# Fitting a minibinder to a Bacillaceae helix-turn-helix protein

A surface that mixes charged and oily side chains poses two problems at once: a binder must cover the hydrophobic patches without stranding nearby charges away from water. Here that surface belongs to a helix-turn-helix domain-containing protein from Bacillaceae, and the binder has three helices and 64 residues. All structures and binding effects described here are computed, and none is measured.

Target sequence: MKNITERKENKATHEEVFHRVHLSFYTSGLAKELGATKTHILFAIASYMDEEGKCFPTHLQLSERTGISDKSIGKHVRELINFRINGKPILFAEKYPTKAGNFNYVYKILPLSQLSKFGEKGIVEKIDPPKTKSEEAEISELERALAKLG

Starting binder: MYEMFNKMDQALDELPDKMSPELKMAFFEYVRIALHYINYGYLSERDYRRLEELFRKIIRLLNQ

The binder's first helix faces the target's basic R78 and K95, while its second lies against the target strand spanning F92 to Y96. All three helices meet a target helix bearing I139, L142, L146 and L149. Each design is made from, and compared with, the current lead, which at first is the starting binder.

## E14M + F27L

Against the target, E14M + F27L is predicted to make a much worse binder. Binder E14 only grazes target K71, and methionine finds no lasting partner. Binder F27 rests on target L146, a contact the smaller leucine loses. Binder K24 also loses its hydrogen bond to the target backbone at G101. Reduced hydrophobic cover is a plausible cause, though neither mutation is tested alone.

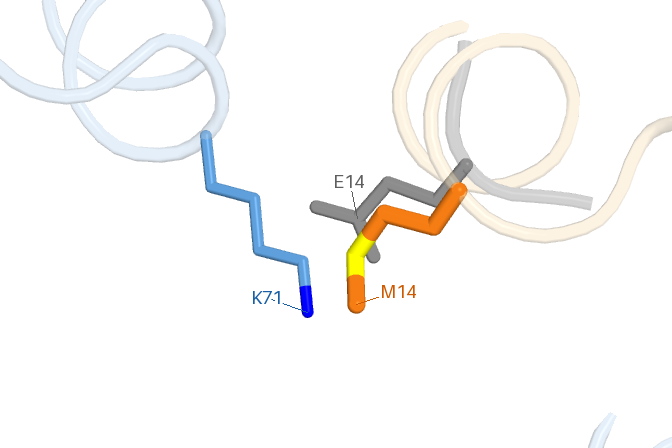
E14M near target K71, with the old side chain in gray, the new one in orange and target residues in blue. The close-ups each come from a single predicted structure, whose polar contacts are dashed; the text goes by what most predictions agree on, which may be fewer bonds.

## D9Q + A11E

The predicted outcome of D9Q + A11E is a strongly destabilized complex, with no reliable placement of the binder. In the current lead, D9 forms salt bridges with target R78 and K95 and a hydrogen bond with Y105, while binder A11 sits against target L146. Glutamine cannot form salt bridges, and glutamate would bring charge to an oily patch. Either could be costly.

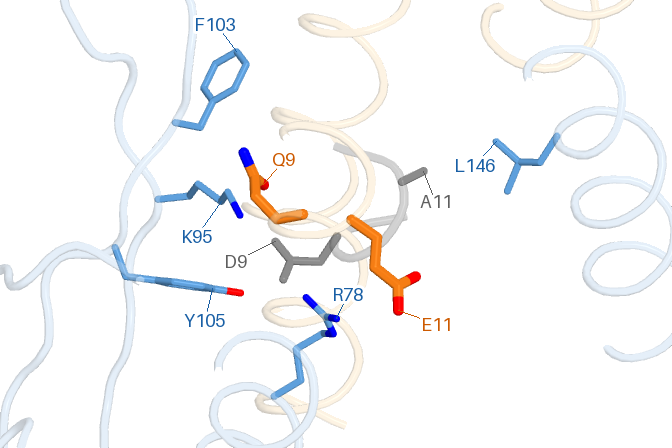
D9Q + A11E laid onto the earlier design's pose, with target R78, K95, F103, Y105 and L146.

## D13M + L15F

The D13M + L15F variant is predicted to lose affinity. Binder residue 13 trades salt bridges with target R78 and K95 for contact with target H59 and F103. Phenylalanine at 15 only brushes target L149, where leucine fits closely. The new contacts apparently do not repay these losses.

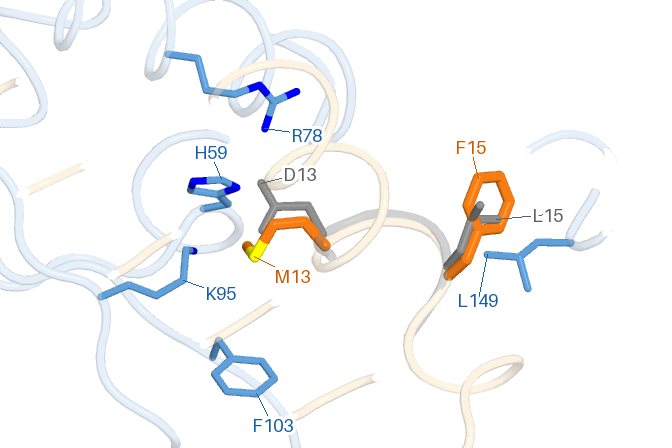
D13M + L15F with target H59, R78, K95, F103 and L149.

## M1L + E14Q

M1L + E14Q makes for a far worse binder in the prediction, and its position on the target becomes uncertain. Binder M1 hydrogen-bonds to target E135 through its backbone, which leucine could also do, and E14 has only a glancing contact with target K71. These contacts do not explain so large a drop.

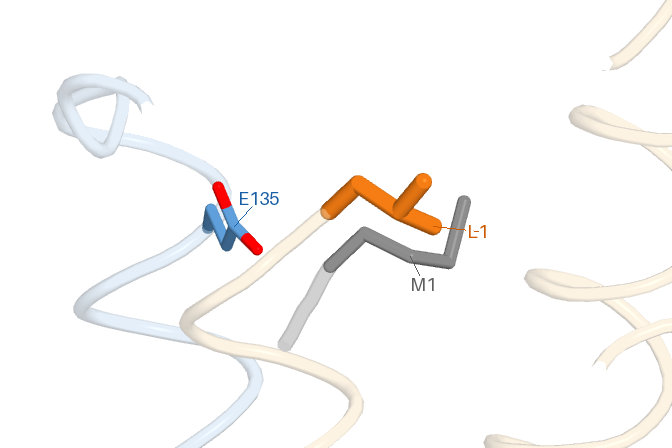
M1L laid onto the earlier design's pose, beside target E135.

## L15W + N39Y

As modelled, L15W + N39Y greatly destabilizes the complex, leaving no dependable binding geometry. Binder L15 lies against target L149, while N39 touches target F92 and hydrogen-bonds to the backbone of A93. Both replacements are bulky aromatics that may not fit, and tyrosine lacks the compact amide that suits a strand edge.

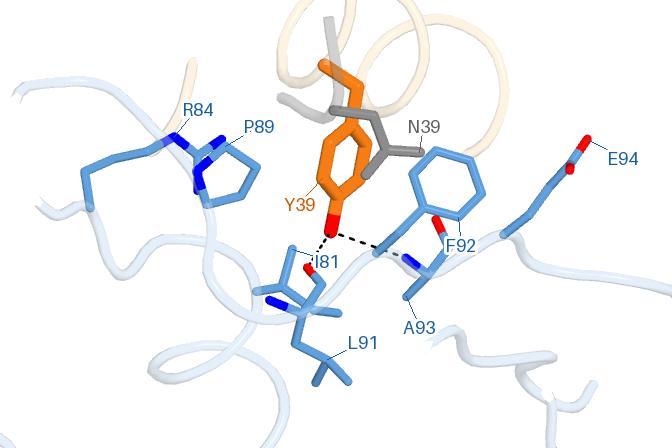
N39Y among target I81, R84, P89 and L91 to E94.

## Q10E + I38Y

The Q10E + I38Y variant gains predicted affinity and becomes the current lead. Like isoleucine, binder Y38 touches target I81 and makes a backbone hydrogen bond to R84, but it also reaches N82, I127 and D128, hydrogen-bonding to the last. Binder Y2 trades its hydrogen bond to target R84 for ones to E79 and D128.

Binder E10 sits more loosely against target R78 than glutamine did, although its charge may suit R78 and nearby K71. The two mutations share the credit.

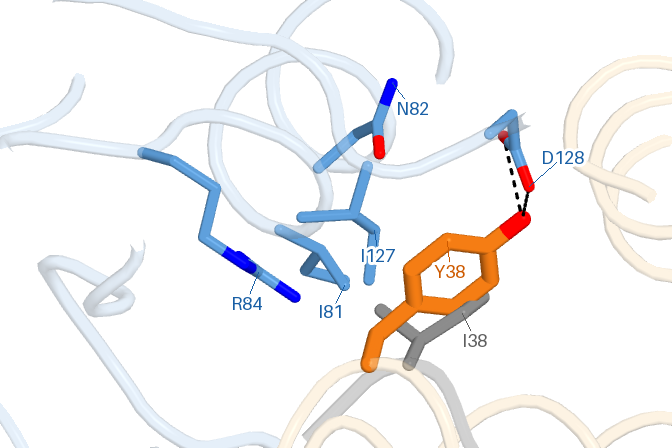
I38Y with target I81, N82, R84, I127 and D128.

## L15G

Against the target, L15G is expected to make a much worse binder, with no well-defined placement. Glycine removes the side chain that meets target L149, and its flexibility tends to weaken a helix. Because this mutation comes alone, the loss can be assigned to binder position 15, though packing and helix stability cannot be separated.

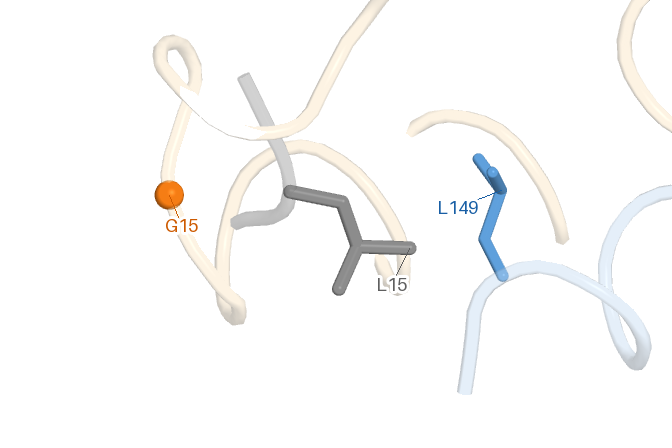
L15G laid onto the earlier design's pose, beside target L149.

## D13I + N63Q

The computed outcome of D13I + N63Q is a far less stable complex. Isoleucine gives up the binder's D13 salt bridges and merely skims target H59, R78 and K95. The longer amide at binder position 63 loses the hydrogen bond to target K148. A new contact between binder M25 and target F103 seems poor compensation.

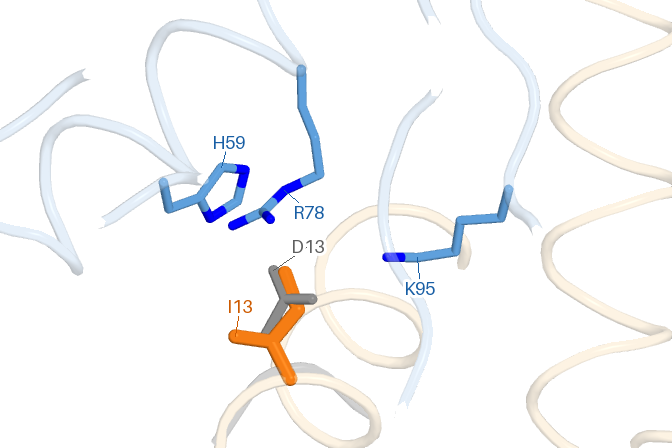
D13I with target H59, R78 and K95.

## M8Y + I59Y

The M8Y + I59Y variant loses much of its predicted affinity and cannot be placed reliably. Binder M8 and I59 both press against target L142, with I59 also touching E141. Two rigid rings in place of these aliphatic chains probably crowd the meeting of the helices.

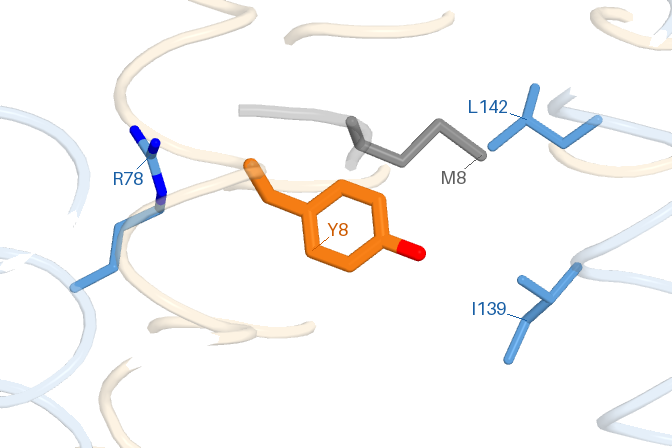
M8Y laid onto the earlier design's pose, with target R78, I139 and L142.

## K24S + I59Y

K24S + I59Y makes for a far worse predicted binder, again without a trustworthy arrangement. Serine is probably too short to replace the hydrogen bond from binder K24 to the target backbone at G101. Tyrosine again replaces binder I59 beside target E141 and L142. Its presence in both designs makes it a suspect, but does not isolate its effect.

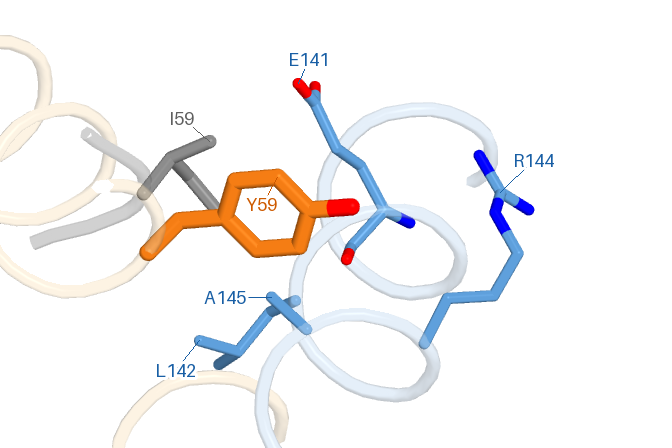
I59Y laid onto the earlier design's pose, with target E141, L142, R144 and A145.

## E14R + Y37S

E14R + Y37S is predicted to destabilize the complex. Binder residue 14 exchanges contact with target K71 for a salt bridge to D70. Binder Y37 leans on target I127 and hydrogen-bonds to its backbone, and serine keeps neither interaction. A new salt bridge is therefore no guarantee of improvement; here the missing ring may outweigh it.

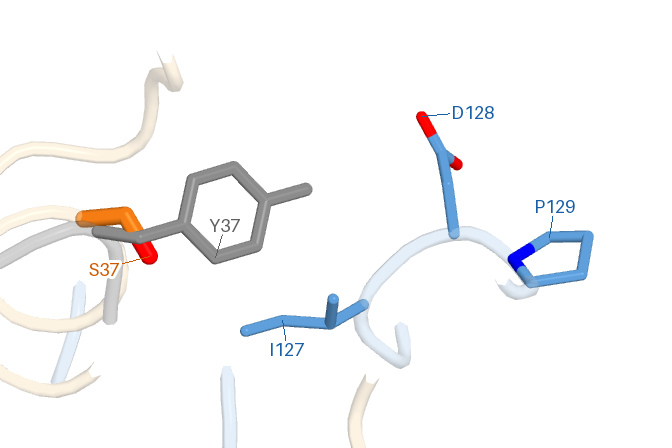
Y37S with target I127, D128 and P129.

## L35K + I59R

The L35K + I59R variant is computed to lose a great deal of affinity, and its binding mode is unresolved. Binder L35 nestles among target I81, A93, E94 and Y105, and binder I59 covers target L142. Although acidic target residues lie beside both positions, burying long, positively charged chains probably costs more than any salt bridge could return.

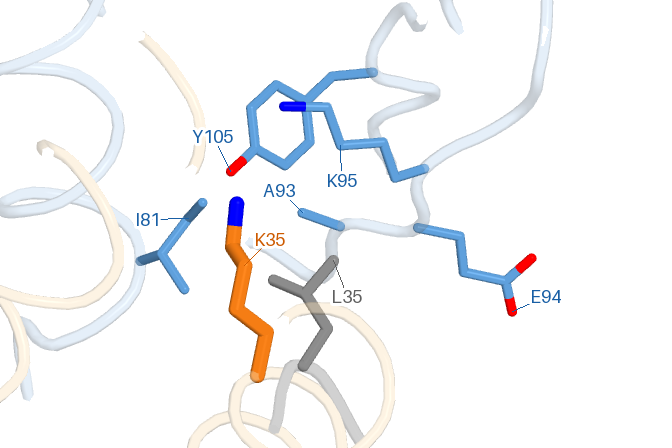
L35K laid onto the earlier design's pose, with target I81, A93, E94, K95 and Y105.

## Y2R + Y38I

Against the target, Y2R + Y38I is modelled as a much worse binder. Arginine at binder position 2 retains contact with target N82 but loses the tyrosine's interactions with R78, E79 and D128. Restoring isoleucine at 38 gives up the reach to target N82, I127 and D128. Both changes thin the same end of the interface, which likely explains the drop.

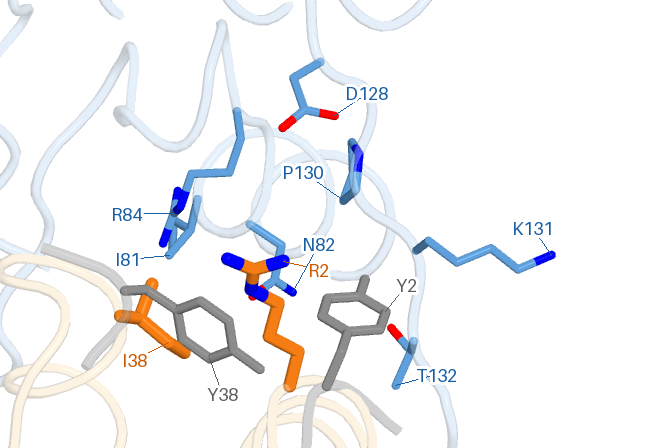
Y2R + Y38I with target I81, N82, R84, D128 and P130 to T132.

## M4F + E10D

The expected outcome of M4F + E10D is a strongly destabilized complex. Binder F4 meets target E138 and I139 just as methionine does. The shorter acid at 10 loses faint contacts with target K71 and R78, and binder E14 also leaves K71. These small changes do not account for the size of the loss, though aspartate's weaker helix preference may contribute.

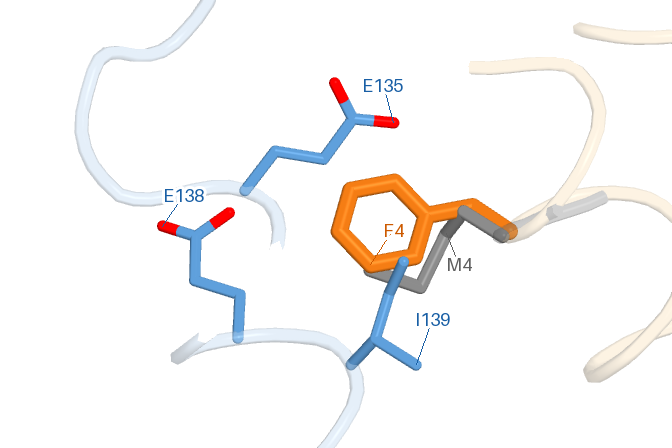
M4F with target E135, E138 and I139, the old binder laid onto the new pose.

## P16A

The P16A variant gains affinity in the prediction and becomes the current lead. Binder P16 lightly brushes target G101 and N102, whereas alanine has no persistent target contact. Farther along the helix, binder F5 settles against target I81. The benefit is probably indirect: proline lacks a backbone NH and disrupts helices, so alanine may steady the first helix.

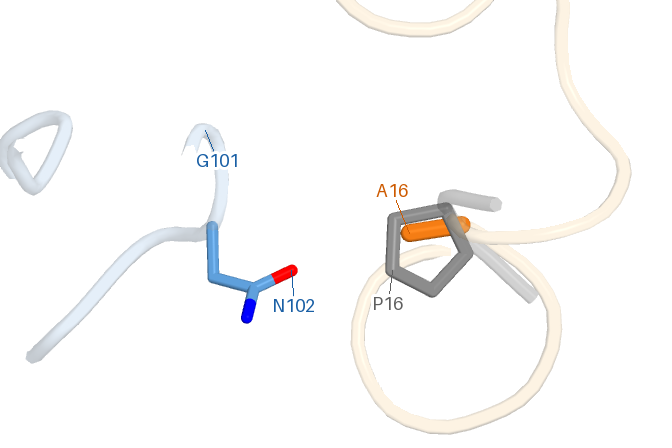
P16A near target G101 and N102.

## A34S + L35N

A34S + L35N makes for a better predicted binder, and both mutations join the current lead. Binder position 34 has no stable target contact before or after. Asparagine at 35 gives up leucine's contact with target I81, stays against A93 and E94, and hydrogen-bonds to Y105 and the backbone of K95. Binder V31 and R32 also engage target K95, R32 through a hydrogen bond to its backbone.

A small neutral amide can satisfy a strand's polar groups without burying a charge, which may distinguish it from the earlier lysine. That reading is plausible, but A34S could also contribute.

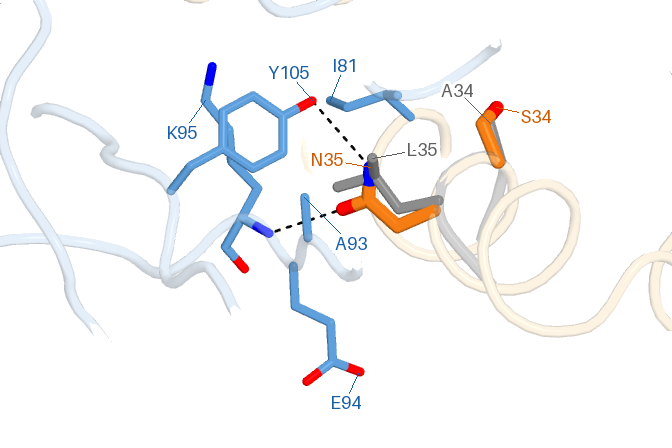
A34S + L35N with target I81, A93, E94, K95 and Y105.

## Y38F + R56Q

As computed, Y38F + R56Q leaves the complex about as stable as before, so the current lead stays. Binder F38 keeps target I81, N82 and the backbone bond to R84, but loses I127. In this lead, Y38 already lacks its earlier bond to target D128. Binder Q56 gives up salt bridges with target E138 and E141. Unless the mutations offset each other, neither the hydroxyl nor those bridges appears essential.

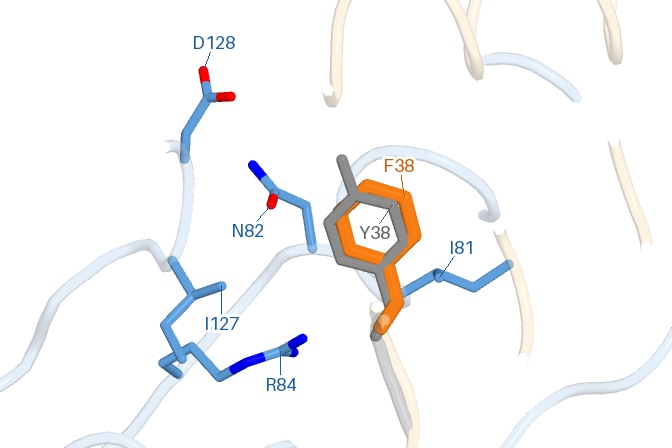
Y38F with target I81, N82, R84, I127 and D128.

## D13W + L15I

The D13W + L15I variant suffers a large predicted loss of affinity, with no credible placement on the target. Tryptophan removes the acid that pairs with target R78 and K95 and adds considerable bulk. Isoleucine branches closer to the backbone than leucine and may meet target L149 less well. Their separate costs are unknown.

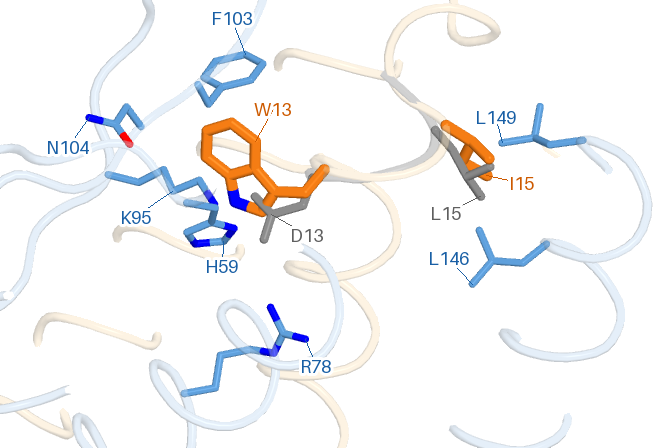
D13W + L15I laid onto the earlier design's pose, with target H59, R78, K95, F103, N104, L146 and L149.

## Y38Q

Against the target, Y38Q makes for an essentially unchanged binder in the prediction, and it is not carried forward. Binder Q38 keeps contact with target I81 and the backbone bond to R84, loses I127, and hydrogen-bonds to N82. Binder Y2 shifts from target R78 and E79 to a hydrogen bond with R84, and binder N6 bonds to target N82. Position 38 thus seems not to need a ring, perhaps because its neighbors adapt.

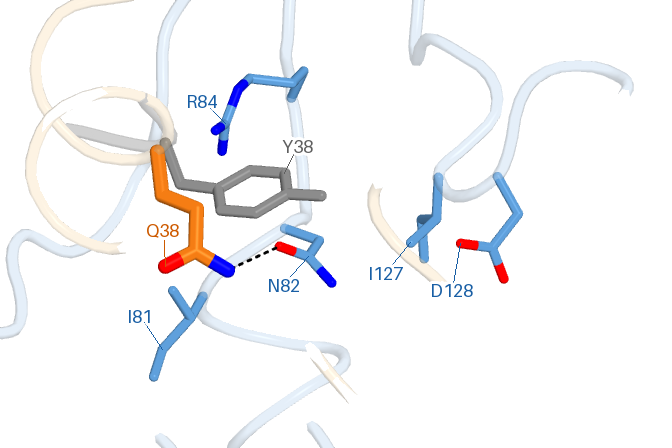
Y38Q with target I81, N82, R84, I127 and D128.

## The final design

The best design carries Q10E + P16A + A34S + L35N + I38Y. It is predicted to bind far better than the starting binder, with a confidently modelled interface.

Final binder: MYEMFNKMDEALDELADKMSPELKMAFFEYVRISNHYYNYGYLSERDYRRLEELFRKIIRLLNQ

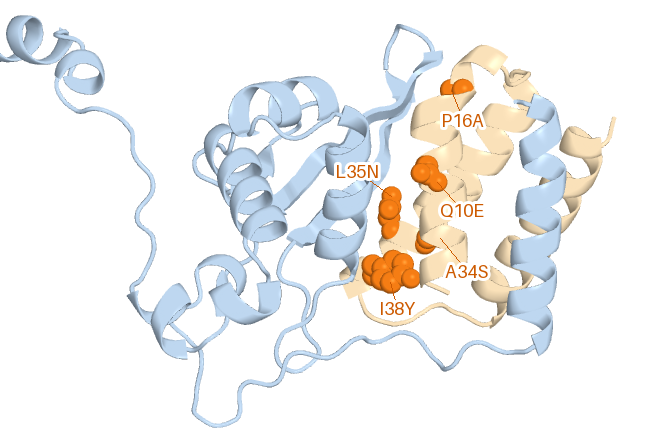
The whole final complex, with the target in pale blue, the binder in pale orange and side chains that differ from the start as orange spheres.

## What this target wants from a binder

The predictions favor acids at binder positions 9 and 13, facing target R78 and K95. Along the target helix bearing L142, L146 and L149, they favor the existing nonpolar set of M8, A11, L15, F27 and I59. Most of this evidence comes from paired mutations, and only L15 is tested alone.

At the target's strand edge, the favored binder residues are compact amides, N35 and N39, which hydrogen-bond to the backbone; binder K24 likewise reaches the backbone at target G101. Near target N82 and I127, the predictions favor keeping binder Y2 and Y37. Position 38 accepts tyrosine, glutamine or, alongside R56Q, phenylalanine, all of which reach target N82. Alanine is preferred to proline at binder position 16.

The changes to avoid, by these predictions, are hydrophobic replacements for D13, glycine at 15, and added bulk or charge where the binder's nonpolar residues already fit. New contacts need to be weighed against those they displace.